User: The target is a MarR family transcriptional regulator from Anaerotruncus. How does the starting minibinder sit on it?

Target: MSDVNDAIRLDWALHALQKQCLARLFFNHSIHFGQPPLLCTIKKLGSCSQNELARTLNVSPASIAVSLKRMEKSGYIQKMHDPNDLRSNRIALTAAGQEAACWSEDVLRDVTRQKFAGFTEEECGQLMHFFARMQQNLIDYKNQLETE

Starting binder: SVKDRAWDIYAEKEDDYPDIEDIIFEVLKQLAEEGSASVEELLDLLKWAAKKQGLDKEEYEKLKKKILEVAGQ

A model of the two together, with the target as the first chain:
């Protein structure tokens, strides 16, 4: 039906618009859009190796290395020698990196809230119901693909 | 506006380029290729982006040279 196709197009447009909002907010705060996942993950781990970070985020080691070099230059992370392995480094947030991570979490939250501005409690309930149905459909499909 | 178009390109490309220097170049290059921005506008955008992202002088001059080459300068 044309209504389903219109819904699909709108879903993609909403994700693109949300990304544009986030990109502008992060860029104007001297944060490259790729940095918030790294900032937030390092904050969560407390300290980590580059390999732990790459595995946790499921991204290439080369991409992580580039991003970490920029973040170090920006003053968001520091590298510390591992006292148990002098050839490896631990990565931790600086005070500035901690503030950037917290701010990034706030921005992610705030943009999501703007998307739902003006929604009634009833409308939010209806939306949650529709999302739950879509989620279950994809869970079922994913399980089907795994048994084949 | 040129800046609005730049934001659209940035949002489309940023996942492809983990280094901010590279994505700034690719955005400005696309603006030049589309004919969406004059050389003066490209350089103004570069100055603005470099300031916002804290690029050092060497990084800025490298990007400026690359942009002028793409714009046929």
């Amino acid at each position: 039906m044309s209504d389903v196709n219109d819904a699909i197009r709108l879903d993609w447009a909403l994700h693109a618009l949300q990304k544009q909002c986030l990109a502008r907010l992060f860029f104007n705060h001297s944060i490259h859009f790729g940095q918030p996942p790294l900032l937030c993950t390092i904050k969560k781990l407390g300290s980590c190796s580059q390999n732990e970070l790459a595995r946790t985020l499921n991204v290439s080691p080369a991409s992580i290395a580039v991003s970490l070099k920029r973040m170090e230059k920006s003053g968001y992370i520091q590298k510390m020698h591992d006292p148990n392995d002098l050839r490896s480094n631990r990565i931790a947030l600086t005070a500035a990196g901690q503030e950037a991570a917290c701010w990034s979490e706030d921005v992610l939250r705030d943009v999501t809230r703007q998307k739902f501005a003006g929604f009634t409690e009833e409308e939010c309930g209806q939306l949650m119901h529709f999302f739950a149905r879509m989620q279950q459909n994809l869970i079922d499909y994913k399980n089907q693909l795994e048994t084949e | 506006s040129v800046k609005d178009r730049a934001w659209d390109i940035y949002a489309e490309k940023e996942d492809d380029y983990p280094d901010i220097e590279d994505i700034i170049f690719e955005v400005l290059k696309q603006l030049a290729e589309e004919g969406s921005a004059s050389v003066e506008e490209l350089l103004d955008l570069l100055k603005w982006a470099a300031k916002k992202q804290g690029l050092d002088k060497e990084e800025y001059e490298k990007l400026k040279k690359k942009i002028l080459e793409v714009a046929g300068q």

Reply: All structures and binding effects here are predictions, not measurements. The binder's first helix lays W7, Y10, A11 and E14 along the target helix running from K19 to N28, while D4 and D15 form salt bridges with target R24 and K19. Binder Y17, P18 and D19 form a loop beside target H32, S63 and V66. Binder I20, W48, A49, K52 and Q53 gather around target F27, and binder E21, D56 and E59 meet the positive patch of target R70 and K73.

User: What happens with W7F and E14M together?

Reply: This design is predicted to bind much more tightly, and it becomes the reference against which the next is compared. In the first helix, F7 keeps tryptophan's contacts with target R24 and F27 but leaves N28. M14 still touches target K19 and F33 and adds A23, while binder Y10 gains a hydrogen bond to the target's F33 backbone. Methionine plausibly suits this largely nonpolar patch better than glutamate, though neither swap can be credited alone.

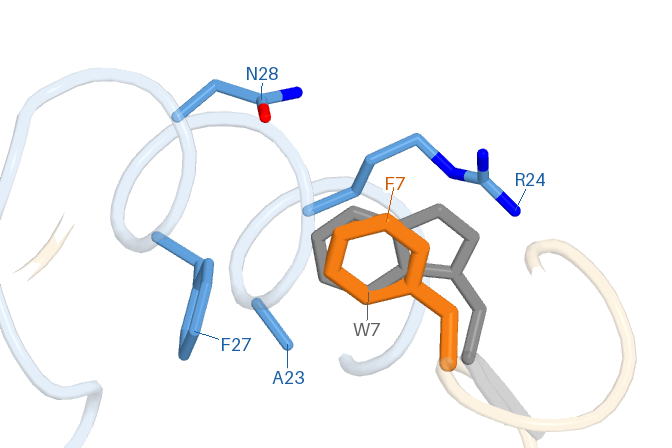
W7F beside target A23, R24, F27 and N28, with the old side chain gray, the new one orange and target residues blue. Dashes in these pictures mark polar contacts in a single prediction; the text follows the consensus of the predictions, so the two can differ.

User: What about F7H?

Reply: The swap is predicted to be damaging. Histidine stays against target R24 but loses F27, suggesting that a smaller, more polar ring covers that hydrophobic side chain poorly.

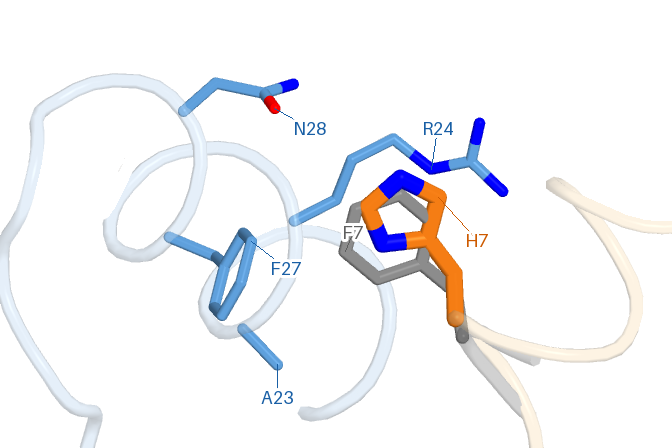
F7H with target A23, R24, F27 and N28.

User: And Y10V, a turn along the helix?

Reply: This design is predicted to bind more weakly. Tyrosine lies against target A23, F27 and H32, hydrogen bonding to H32 and the F33 backbone. Short, nonpolar valine touches only A23 and F33 and cannot supply those bonds. The whole binder also shifts.

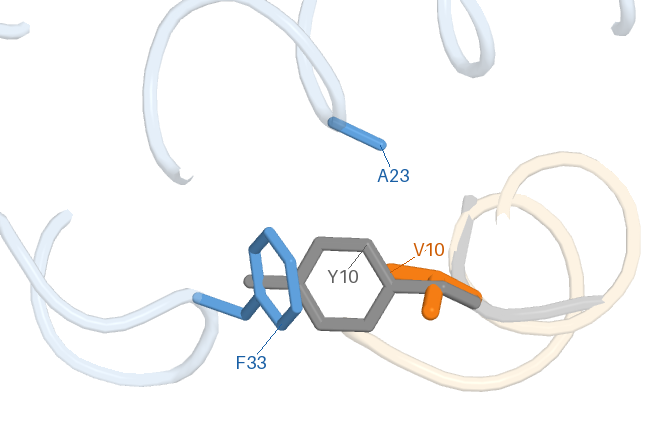
Y10V near target A23 and F33, with the old binder laid onto the new pose.

User: How does I23L with G54V fare?

Reply: The pair is predicted to be damaging. In the second helix, L23 only grazes target H32, as isoleucine does, and V54 brushes target S30 from a loop where glycine has no steady partner. Meanwhile, binder Y10 loses its bond to the target's F33 backbone, and binder I20 leaves target F27. The harm may be indirect, and either swap could cause it.

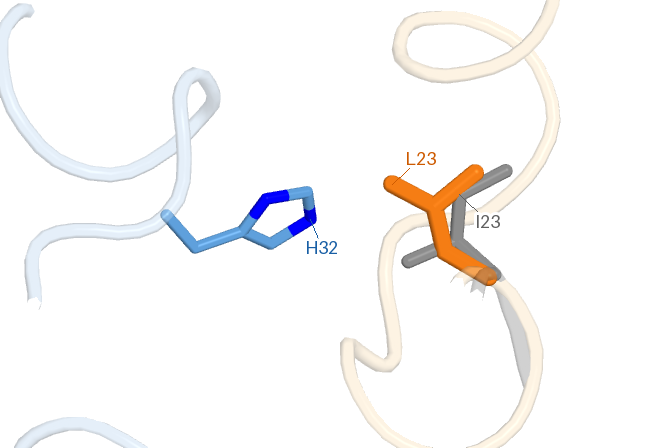
I23L beside target H32.

User: What does P18N do in the first loop?

Reply: It is predicted to bind more weakly. Asparagine keeps proline's contact with target V66 and adds hydrogen bonds involving S63 and S67. However, neighbouring binder Y17 loses its backbone bond to target H32, and binder I20 leaves target F27. Proline's rigidity may help hold this loop in shape.

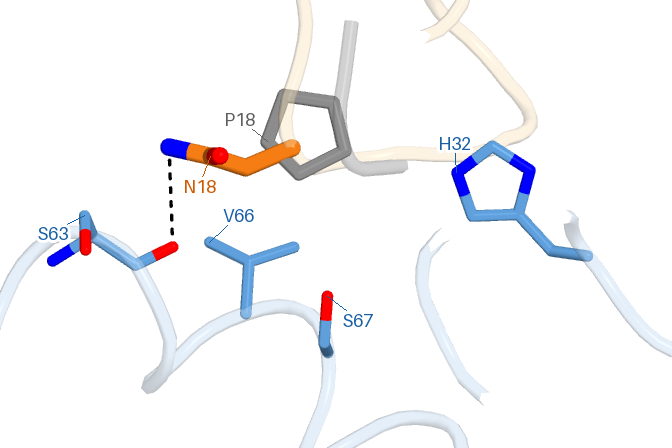
P18N among target H32, S63, V66 and S67.

User: Suppose M14K is combined with A49I.

Reply: That is predicted to be severely damaging, and the binder has no reliable placement, so new contacts cannot be read. Lysine would put a positive charge beside target K19, where methionine fits, and isoleucine might crowd target F27, which alanine touches from the third helix. Either could be responsible.

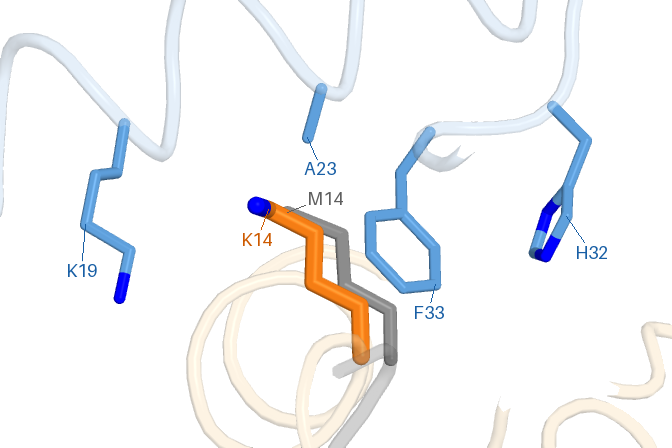
M14K with target K19, A23, H32 and F33.

User: What about Q53L, in the third helix?

Reply: Q53L is predicted to be tolerated, with about the same binding, so the reference stays. Glutamine touches target F27 and S30 and hydrogen bonds to the F27 backbone. Leucine gives up that bond and S30 but nestles against F27 and H32, so nonpolar contact may make up the difference.

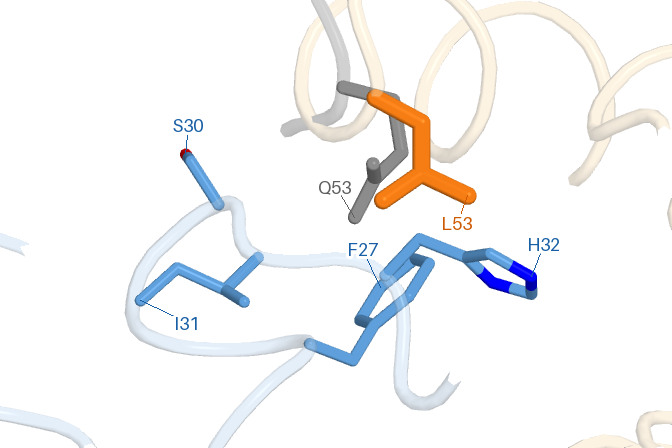
Q53L beside target F27, S30, I31 and H32.

User: And W48H, in the same helix?

Reply: The design is predicted to bind more weakly. Tryptophan rests against target F27, whereas histidine only skims N28. The smaller ring seems to give up one contact without securing a replacement.

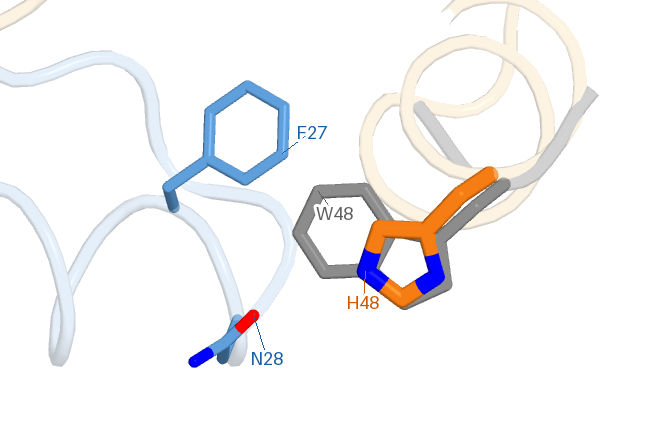
W48H near target F27 and N28.

User: How do M14I and D15R do together?

Reply: They are predicted to be damaging. Branched I14 touches target H32 and F33 but loses methionine's contacts with K19 and A23. R15 replaces the salt bridge to target K19 with a faint contact between like charges. Both losses could matter, and their shares cannot be separated.

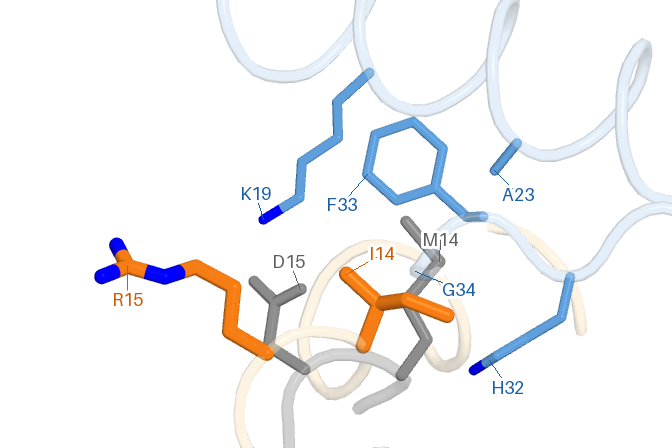
M14I and D15R with target K19, A23, H32, F33 and G34.

User: What does Y10F do?

Reply: This design is predicted to bind far more weakly. The ring still meets target A23 and F27 and now touches F33, but the hydrogen bonds to H32 and the F33 backbone disappear. Valine loses them too, which points to tyrosine's hydroxyl as an anchor. The contacts do not explain why phenylalanine suffers more.

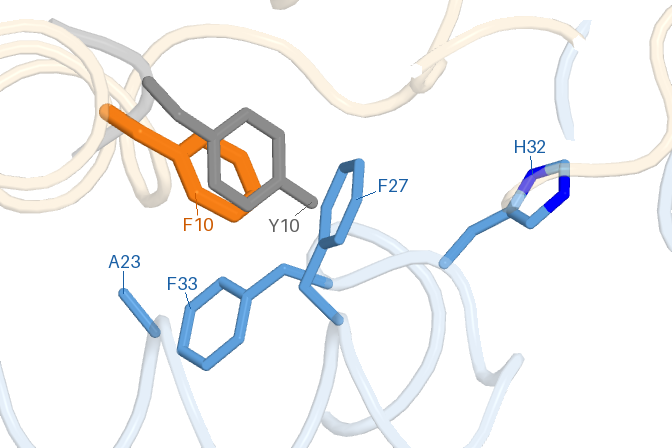
Y10F among target A23, F27, H32 and F33.

User: What about L55H with E59Y?

Reply: Together they are predicted to be highly damaging, leaving the binder's position uncertain. In the reference, loop residue L55 just brushes target R70, while E59 in the fourth helix forms salt bridges with R70 and K73. Losing that negative charge is a plausible cause, although histidine may contribute.

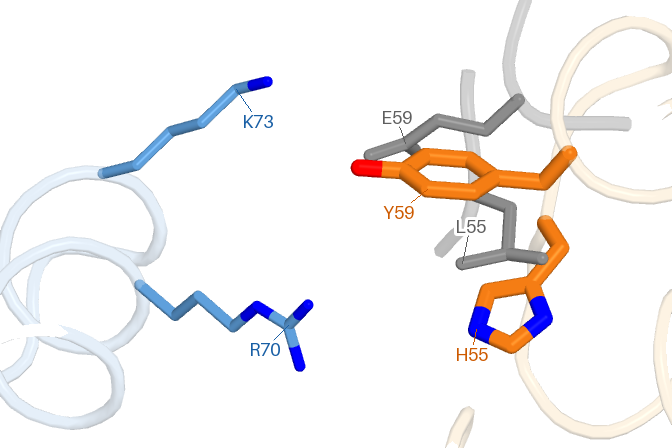
E59Y and L55H beside target R70 and K73.

User: And F7L with A11Q, both in the first helix?

Reply: The result is predicted to bind much more weakly. L7 retains the contacts with target R24 and F27, and Q11 keeps alanine's contact with target Q20 while adding a hydrogen bond to its backbone. Binder Y17 loses its bond to target H32, but so it does with the tolerated Q53L. The contacts leave this large drop unexplained.

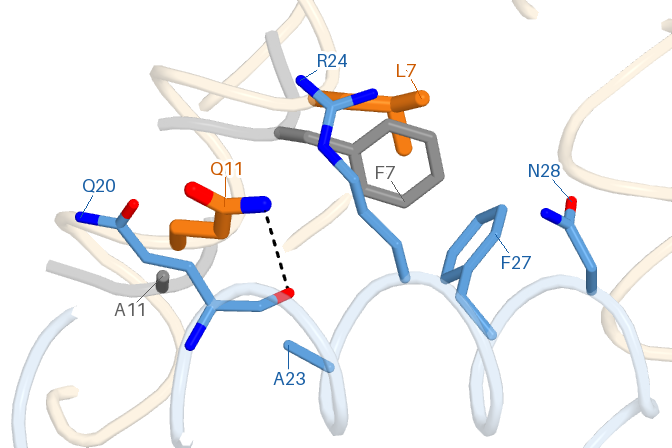
F7L and A11Q with target Q20, A23, R24, F27 and N28.

User: How does Q53R fare?

Reply: It is predicted to be very damaging. Arginine still touches target F27 but hydrogen bonds to the backbone of S30 instead of F27, and binder P18 and I20 lose target V66 and F27, respectively. Since leucine manages without glutamine's bond, arginine's length or positive charge is the likelier problem.

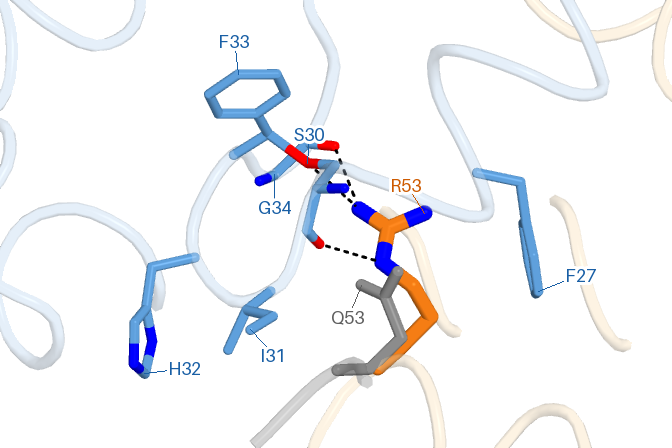
Q53R near target F27, S30, I31, H32, F33 and G34.

User: What happens with W48Y?

Reply: This swap is predicted to be advantageous and is carried into the new reference. Tyrosine trades tryptophan's contact with target F27 for a hydrogen bond to N28, while binder D19 slips off target V66. Histidine also leaves F27 but scarcely reaches N28, so tyrosine's longer reach to a polar partner probably matters.

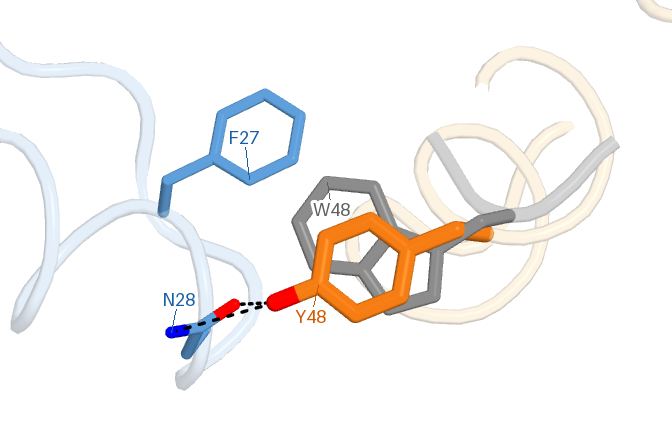
W48Y beside target F27 and N28.

User: And P18F?

Reply: The design is predicted to bind far more weakly. Phenylalanine leaves proline's spot on target V66 for G34 and I64. Those new contacts evidently do not compensate, perhaps because the loop loses proline's constraint and must also accommodate a bulky ring.

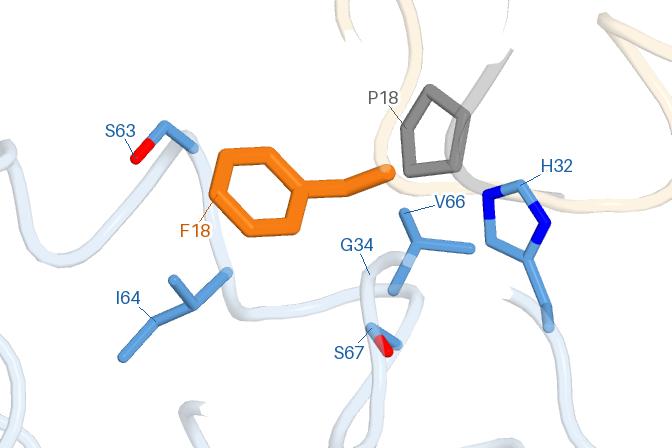
P18F among target H32, G34, S63, I64, V66 and S67.

User: What does A11N do?

Reply: A11N is predicted to be damaging. Asparagine touches target Q20 just as alanine does, so the contacts offer no clear reason. Alanine's small size and preference for helices may suit this site, which would also fit the design containing A11Q.

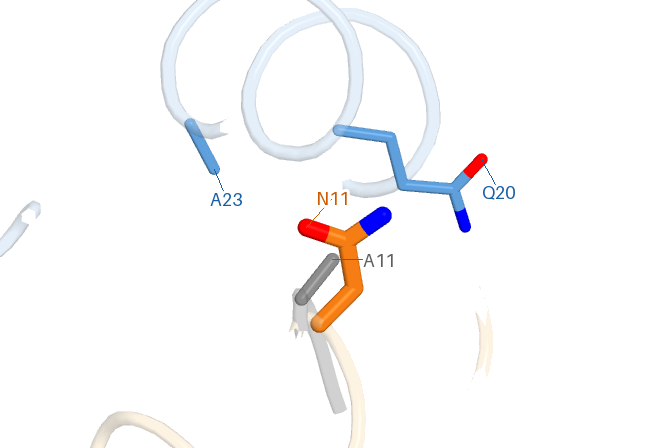
A11N near target Q20 and A23.

User: How about E59L?

Reply: It is predicted to be severely damaging, with no dependable binding arrangement. Leucine cannot form glutamate's salt bridges to target R70 and K73. This swap isolates the position and supports a need for negative charge there.

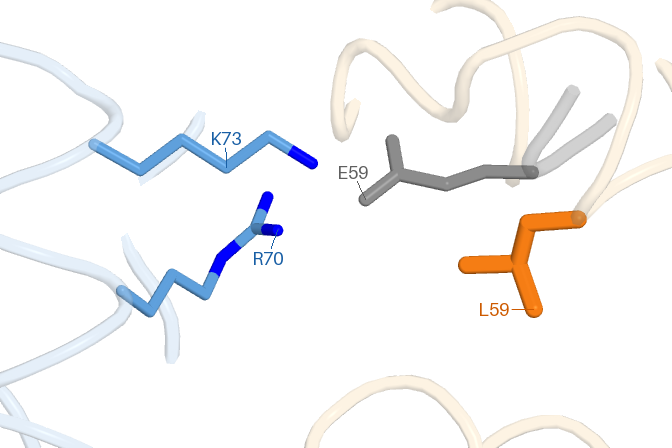
E59L with target R70 and K73.

User: What about D15E?

Reply: This design is predicted to bind more tightly and takes over as the reference. Glutamate preserves the salt bridge to target K19 and also touches F33, while binder D19 regains target V66. The extra methylene appears to add nonpolar contact without sacrificing the charge pair.

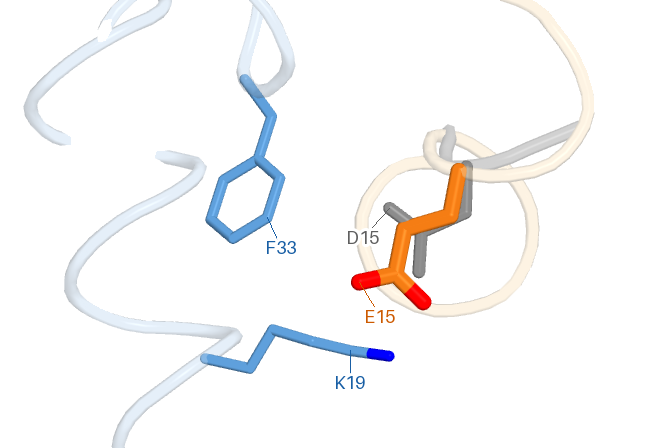
D15E beside target K19 and F33.

User: And P18S?

Reply: The swap is predicted to be strongly damaging. Serine touches target S63 instead of V66, and binder Y17 loses its backbone bond to target H32, although binder D19 gains a salt bridge with target R70. Small, polar and bulky replacements all fall short, consistent with proline shaping the loop.

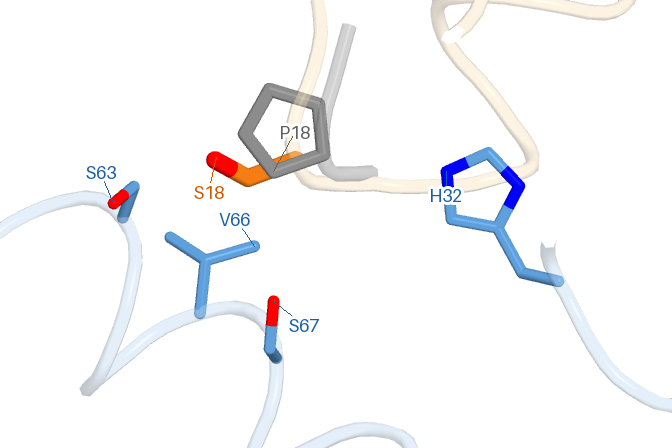
P18S among target H32, S63, V66 and S67.

User: Which design is best overall?

Reply: The one carrying W7F, E14M, D15E and W48Y, which has a confidently modelled interface and is predicted to bind much more tightly than the start.

Final binder: SVKDRAFDIYAEKMEDYPDIEDIIFEVLKQLAEEGSASVEELLDLLKYAAKKQGLDKEEYEKLKKKILEVAGQ

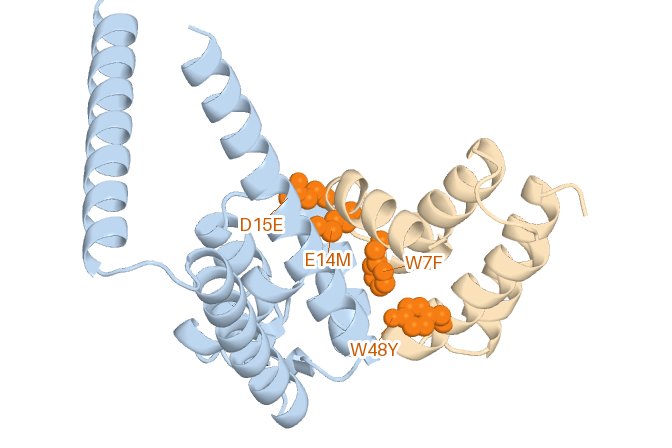
The final complex, with the target pale blue, the binder pale orange and side chains that differ from the start as orange spheres.

User: What does this target want from a binder?

Reply: The predictions favor nonpolar cover over target A23, F27 and F33, edged by well-placed polar groups. On the binder, that means phenylalanine at 7, alanine at 11 and methionine at 14, though the evidence for methionine comes only from paired swaps. Tyrosine at 10 bonds to target H32 and the F33 backbone, and tyrosine at 48 reaches target N28. Proline suits the loop at 18, and position 53 accepts glutamine or leucine. Glutamates at 15 and 59 pair with target K19 and the R70 and K73 patch.

The predictions argue against removing the hydroxyl at 10, replacing proline at 18 or losing the charge at 59. They also disfavor histidine at 7 or 48, asparagine at 11, arginine at 53 and, less certainly, positive charges facing target K19.